The target is a DUF2218 domain-containing protein from Corynebacterium.

Target sequence: MIVTSTARVSIDRPSRYAKQLTSHLGEKLSTSWDPEAERGSVVLVGKGPDHEDQRFAFDGSATCDLVAGDGVLLLHIESPASLVERFENVIGGHLVGFARRDEMKIAFRRGDGSEGLSFESV

Starting nanobody, numbered sequentially along the chain: EVQLVESGGGLVQPGGSLRLSCAASGFFIDFSWMSWVRQAPGKGLEWIGRIDDDDKTEYNPSLKSLVTISRDNSKNTLYLQMNSLRAEDTATYYCARFTYANGPTYYWGQGTTVTVSS

Predicted starting complex, target first:
């Protein structure tokens, strides 16, 4: 079952953070960032539940679309329900970890109206 | 659900070696900062070391020559290799995961006990 989770992150330089995220995660995941369109993605592709690498031992894929605008970074996750919390943690945890002196608050909301994970920089 | 389960403890003779395991579930170990910590009987917590999401390690200087932290990402498992064990290494050993989710916090396992005795 595919679920959605969305966060609107109010920050200065949303494209800079999106580029940093996709560059960092691109070492292990399939990522893209188009600086002219200010859009990108992070994709975790499953290789079946019997795959030896547990990171990929599931069917389907989890995606996070990134859209940067004026002072906002939109995060939109589509994920198997079994992975949505873990994927929220990968996306949100890395973003707030990059936000050294900037205030960053991320609050994921699931498509059923329930709360996902939240993150706040220190 | 996040779980950390340590194993591999037991009785070992002085001078011996031991490898502890920490099986993780509910999160991806290689996207996390993972640590090992120990507590000897009647003592406080002692930090052993850490491995970052880019495989960079850092160790307590007093233990650096005796321990190695590694992980097998395909098995979502963290390891602690300990060499040249002495009686003062008798302790409960815990793995820990740091996360920013819902506030900065550490998640701890139940621990595995190592006893170094002849």
């Amino acid at each position: 079952m595919i679920v959605t989770s969305t966060a609107r992150v109010s920050i200065d330089r949303p494209s800079r953070y999106a580029k940093q995220l996709t560059s960092h995660l691109g070492e292990k995941l399939s990522t893209s960032w188009d600086p002219e369109a200010e859009r990108g993605s992070v994709v975790l592709v499953g290789k079946g539940p019997d795959h030896e690498d547990q990171r990929f031992a599931f069917d389907g894929s989890a995606t996070c679309d990134l859209v940067a605008g004026d002072g906002v970074l939109l995060l939109h996750i589509e994920s198997p329900a079994s992975l949505v919390e873990r994927f929220e943690n990968v996306i949100g945890g890395h973003l707030v970890g990059f936000a050294r002196r900037d205030e960053m608050k991320i609050a994921f909301r699931r498509g059923d109206g329930s709360e996902g994970l939240s993150f706040e920089s220190v | 659900e996040v779980q950390l389960v340590e194993s591999g403890g037991g009785l070992v003779q002085p001078g011996g070696s031991l490898r502890l395991s920490c099986a993780a579930s509910g999160f991806f170990i290689d996207f996390s900062w993972m640590s090992w910590v120990r507590q000897a009987p009647g003592k406080g917590l002692e930090w052993i070391g850490r491995i970052d999401d880019d495989d960079k390690t850092e160790y307590n200087p007093s233990l650096k020559s005796l321990v190695t932290i590694s992980r097998d990402n395909s098995k979502n498992t963290l390891y602690l290799q300990m060499n040249s064990l002495r009686a003062e290494d008798t302790a409960t050993y815990y793995c820990a995961r740091f996360t920013y989710a819902n506030g900065p916090t550490y998640y701890w396992g139940q621990g595995t006990t190592v006893t170094v005795s002849s």

Nothing here is measured: the structures and all effects on binding are computed predictions.

## Candidate 1

F31I/D53T/P104D alters all three binding loops. Binder Phe31 in CDR1 nestles among target Leu25, Lys28, Leu29, Val90 and His94. Binder Asp53 in CDR2 hydrogen-bonds to target His24, His94 and Lys28, while Pro104 in CDR3 grazes target Val122.

Predicted binding is greatly reduced. No reliable complex emerges, and the loss cannot be assigned to any one substitution.

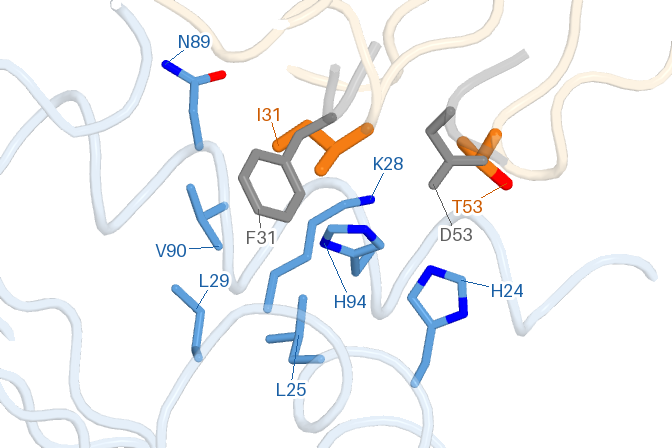
F31I and D53T near target His24, Lys28, Val90 and His94, with old side chains gray, new ones orange and target residues blue. Throughout, dashed lines are the polar contacts of just the one model drawn; the text counts only contacts that most of the models share.

## Candidate 2

F31Q/R97N puts a polar amide in place of the binder's Phe31 ring and shortens its Arg97, which brushes target Asn89.

This is a far poorer predicted binder than the starting design, with no dependable placement. Glutamine probably suits the target's leucines and valine badly, though R97N may contribute.

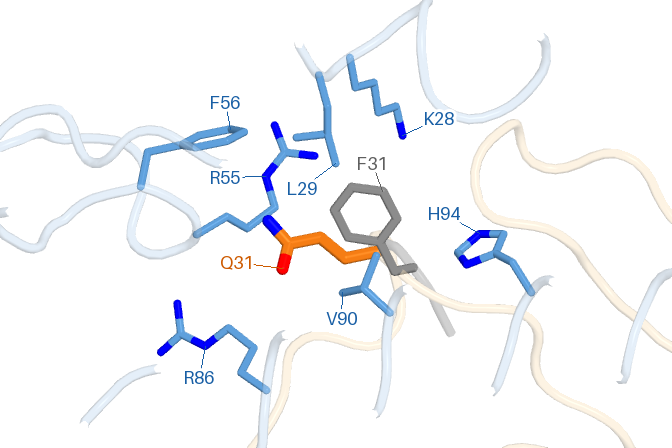
F31Q beside target Lys28, Leu29, Val90 and His94.

## Candidate 3

N102K replaces a CDR3 asparagine that hydrogen-bonds to target Ser118 through both backbone and side chain.

Predicted binding is essentially unchanged, so the starting design stays. Lysine keeps only the bond between backbones, while nearby contacts shift, including a new backbone bond from binder Tyr100 to target Glu120. Main-chain pairing with this target strand seems to matter more than the side chain at 102.

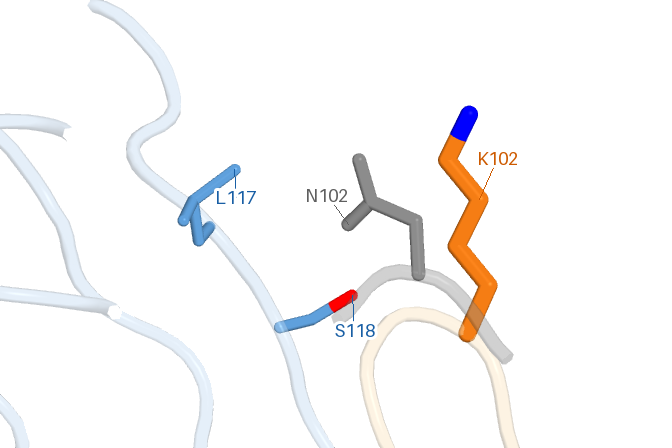
N102K beside target Leu117 and Ser118.

## Candidate 4

Y100L/A101Y/G103T remodels CDR3. Binder Tyr100 rests against target Val96 and Gly97, Ala101 meets target Leu117 and Phe119, and Gly103 skims target Ser118.

The set is predicted to impair binding severely, leaving the binding mode uncertain. Losing the ring at 100, crowding 101 or restricting the backbone at 103 could each be responsible.

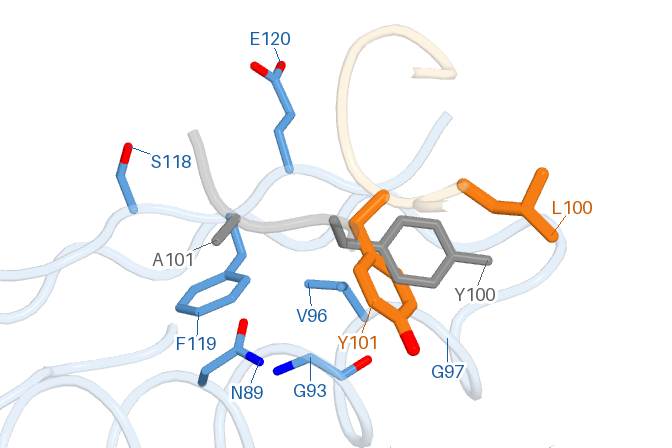
Y100L and A101Y overlaid on the earlier pose, near target Val96, Gly97 and Phe119.

## Candidate 5

D53Q lengthens and neutralizes the binder aspartate that bridges target His24 and His94.

Predicted binding is sharply reduced, and the nanobody cannot be placed reliably. The histidine pair probably favors aspartate's short reach, its charge, or both.

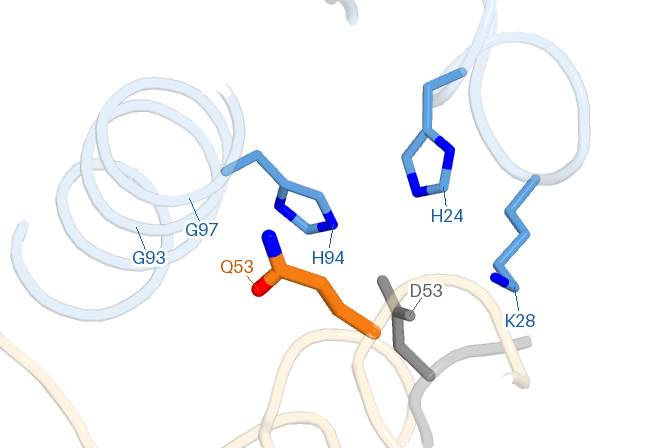
D53Q near target His24, Lys28 and His94.

## Candidate 6

D30F/F31Y/Y100W removes binder Asp30, which forms salt bridges with target Lys28 and Arg55. It also adds a hydroxyl to the binder's Phe31 and enlarges the ring facing target Val96 and Gly97.

The result is a much poorer predicted binder, without a trustworthy complex. Lost charge pairing is a plausible cause, but either altered ring might also fit badly.

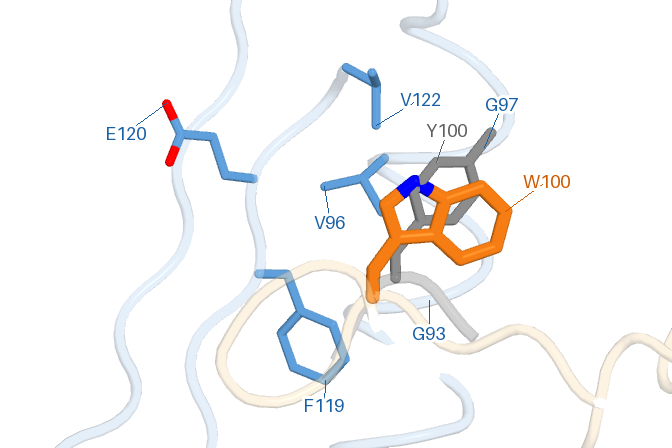
Y100W near target Val96, Gly97, Phe119 and Glu120.

## Candidate 7

F28E puts an acid in place of binder Phe28, whose ring lies against target Leu44, Arg55, Arg86 and Val90.

This substitution is predicted to impair binding greatly, and no clear arrangement emerges. Despite its arginines, the patch appears to want a broad nonpolar surface: arginine can stack with rings as well as pair with acids.

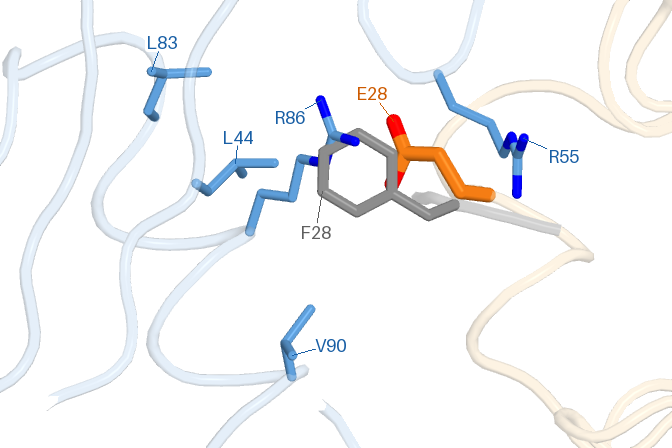
F28E among target Leu44, Arg55, Arg86 and Val90.

## Candidate 8

F31G strips away the binder ring seated among target Leu25, Lys28, Leu29, Val90 and His94.

Predicted binding is strongly reduced, with no reliable docking. This single substitution shows that Phe31 matters, probably because it buries nonpolar surface, although glycine may also loosen the loop.

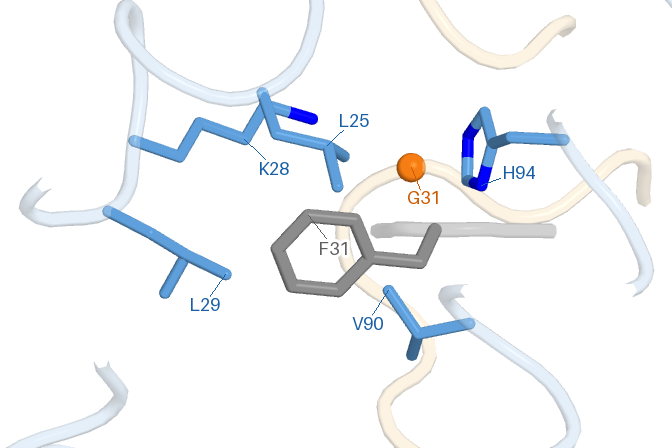
F31G overlaid on the earlier pose, near target Leu25, Leu29, Val90 and His94.

## Candidate 9

D53G removes the binder carboxylate between target His24 and His94.

The variant is a far poorer predicted binder whose position is unresolved. Since glycine adds no bulk, lost polar bonds are a likelier explanation than crowding.

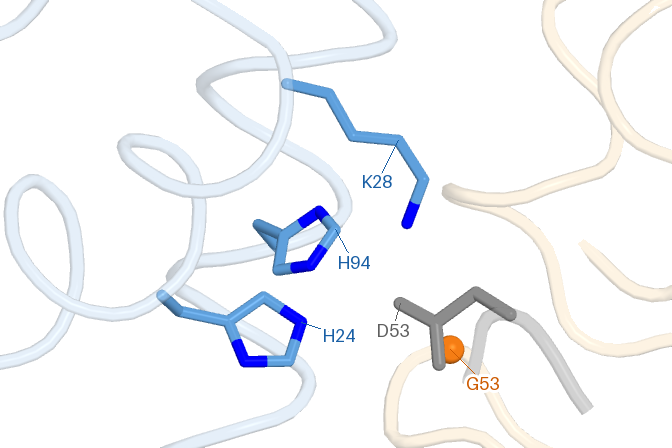
D53G near target His24, Lys28 and His94.

## Candidate 10

F28D/F31I replaces both CDR1 rings that touch target Val90, one with a short acid and one with a branched hydrocarbon.

Predicted binding is heavily reduced, and no convincing complex forms. The acid may be enough, by analogy with F28E, so isoleucine's own effect remains unknown.

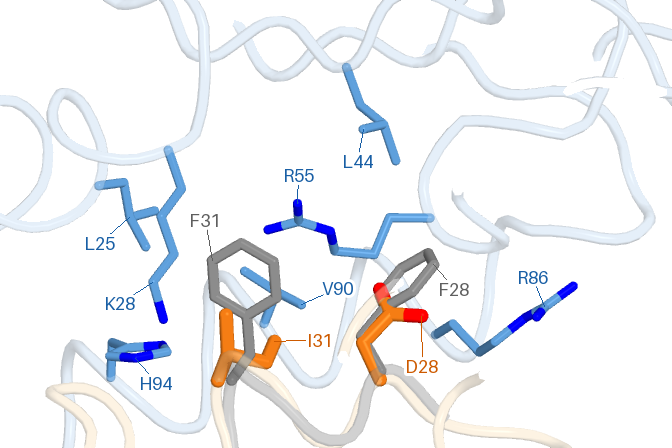
F28D and F31I overlaid on the earlier pose, near target Leu25, Leu44, Arg55 and Val90.

## Candidate 11

F28E/D30Q/D53N swaps the binder's Phe28 for an acid and turns two of its aspartates into amides. Asp30 pairs with target Lys28 and Arg55, and Asp53 with the target histidines.

Together they are predicted to impair binding severely, with no settled placement. F28E alone does comparable damage, so this says little about the amides.

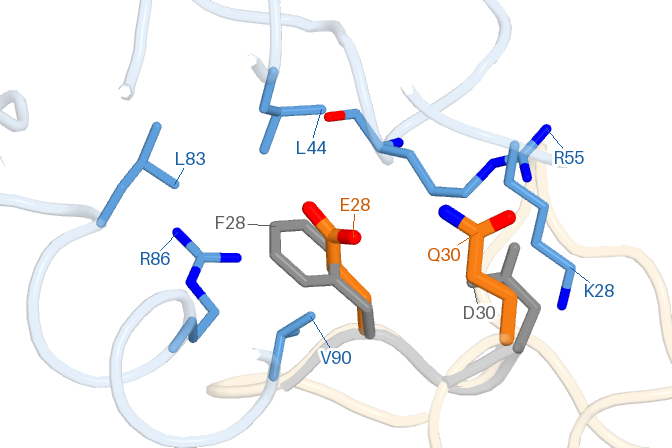
F28E and D30Q overlaid on the earlier pose, near target Lys28, Leu44, Arg55 and Arg86.

## Candidate 12

F28Y adds a hydroxyl to the binder ring facing target Leu44, Arg55, Arg86 and Val90.

Predicted binding is about the same, and the start remains the best design so far. Tyrosine keeps these contacts except Val90, suggesting that the ring is what counts.

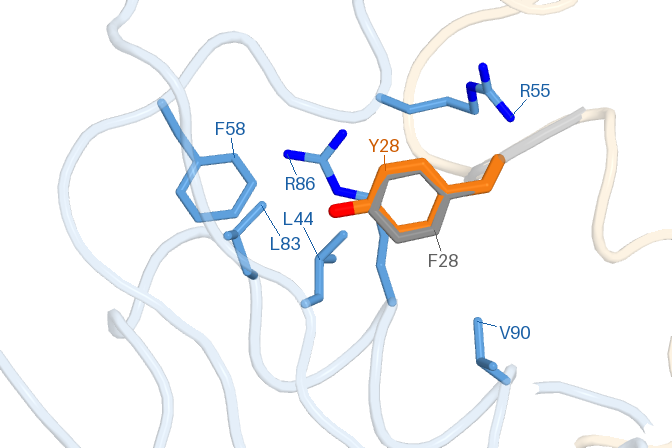
F28Y among target Leu44, Arg55, Arg86 and Val90.

## Candidate 13

S32D/A101V changes binder Ser32, which has no steady partner, and Ala101, which touches target Leu117 and Phe119.

Predicted binding is greatly improved, and both substitutions are carried forward. Binder Asp32 hydrogen-bonds to target Asn89, as Arg97 now does in place of Thr99. Valine offers more hydrocarbon to alanine's former partners. Among other shifts, binder Phe31 and Tyr100 gain backbone bonds with target His94 and Glu120, respectively. The new polar bond and fuller packing may both help, but neither is tested alone.

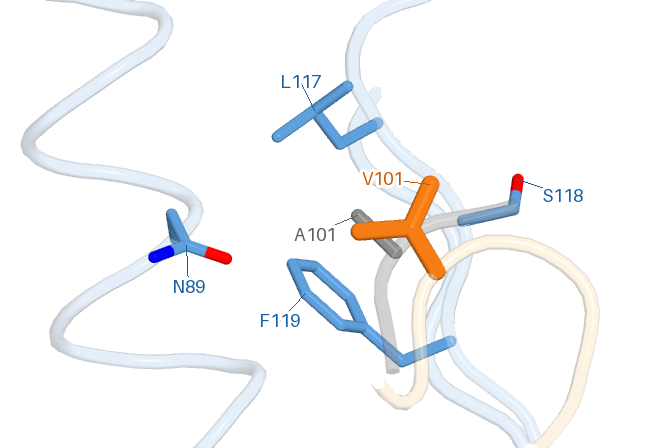
A101V beside target Leu117, Ser118 and Phe119.

## Candidate 14

F28W enlarges the binder ring that now contacts target Leu44, Arg55 and Arg86.

This is a better predicted binder and becomes the best design so far. Tryptophan keeps those partners, reaches target Leu83 and Val90, and hydrogen-bonds to target Gln54, which also gains a backbone bond with binder Asn73. The broader indole probably covers the patch more fully.

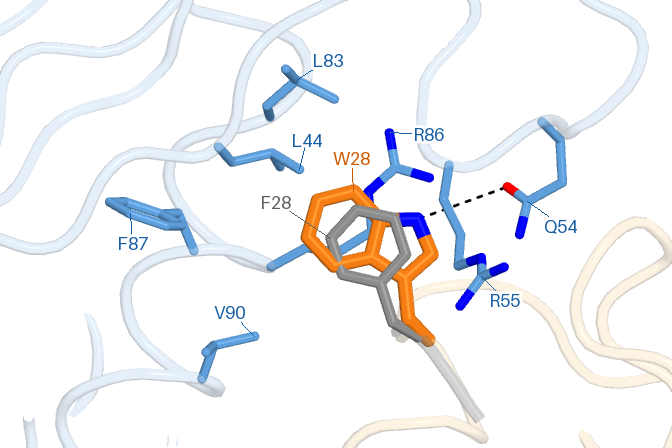
F28W among target Leu44, Gln54, Arg55, Leu83, Arg86 and Val90.

## Candidate 15

D54S/T57I/T105H replaces binder Asp54, close to the similarly charged target Glu27, and two threonines without steady target contacts.

The trio is predicted to improve binding, and all three are kept. Binder Ser54 only brushes target His24 and Glu27, while Ile57 and His105 find no lasting partner. The two acids no longer face each other, but the contacts do not clearly explain the gain.

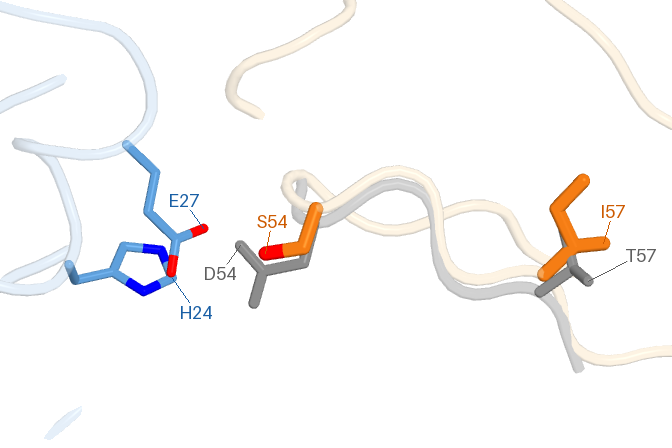
D54S and T57I, shown with target His24 and Glu27.

## Candidate 16

D53N/G103V neutralizes the binder aspartate between target His24 and His94 and adds bulk at binder Gly103, which skims target Glu120 and Val122.

Relative to the best design so far, predicted binding is greatly reduced. Asparagine still bonds to target His94 and Lys28, but its link to His24 now involves backbone, and binder Phe31 loses its backbone bond to His94. Valine grazes target Glu120, and neighboring binder Pro104 loses target Ser121. A need for the carboxylate would fit every substitution at 53, though G103V may share the blame.

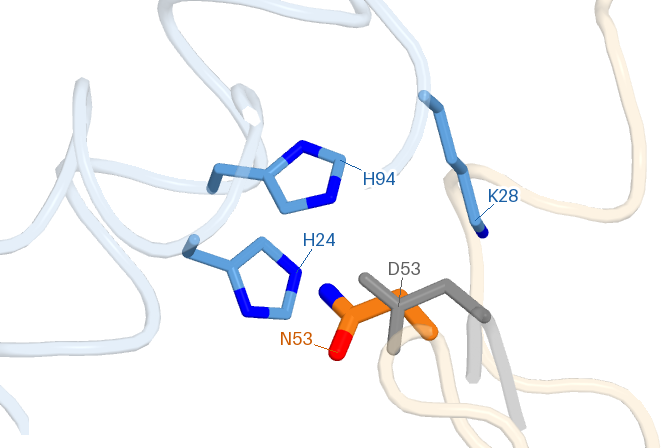
D53N near target His24, Lys28 and His94.

## Candidate 17

D32N/S54E neutralizes the binder aspartate bonded to target Asn89 and puts an acid where serine brushes target His24 and Glu27.

Predicted binding is practically unchanged, and neither substitution is kept. Binder Asn32 retains the hydrogen bond, and Glu54 leans on target His24. Unless the effects cancel, charge seems unimportant at both positions, which cautions against crediting the gain in candidate 15 to relieved repulsion.

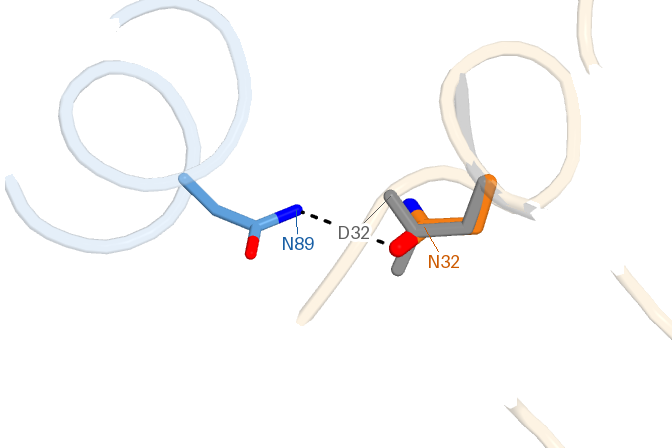
D32N beside target Asn89.

## What the target wants

The best design overall is candidate 15, a far better predicted binder than the start, carrying F28W/S32D/D54S/T57I/A101V/T105H.

Final sequence: EVQLVESGGGLVQPGGSLRLSCAASGFWIDFDWMSWVRQAPGKGLEWIGRIDDSDKIEYNPSLKSLVTISRDNSKNTLYLQMNSLRAEDTATYYCARFTYVNGPHYYWGQGTTVTVSS

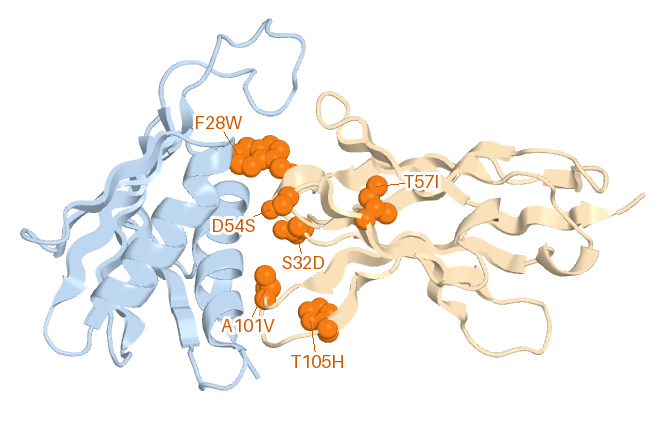
The final complex, with the target pale blue, the binder pale orange and side chains that differ from the start as orange spheres.

The predictions favor two aromatic anchors in CDR1. Binder position 28 does best with tryptophan, spread across target Leu44, Arg55, Leu83, Arg86, Phe87 and Val90, while Phe31 sits against the helices bearing target Leu25 and His94. In CDR2, they favor Asp53 bridging target His24 and His94.

With less direct support, they favor binder Asp30 against target Lys28 and Arg55, and a hydrogen-bonding side chain at 32 for target Asn89. In CDR3, Tyr100 and a compact hydrophobic Val101 cover the region around target Phe119, while the backbones of 100 and 102 pair with that strand.

The predictions argue against an acid at 28, removing the ring at 31, or replacing Asp53. Binder positions 54 and 102 appear to leave more freedom.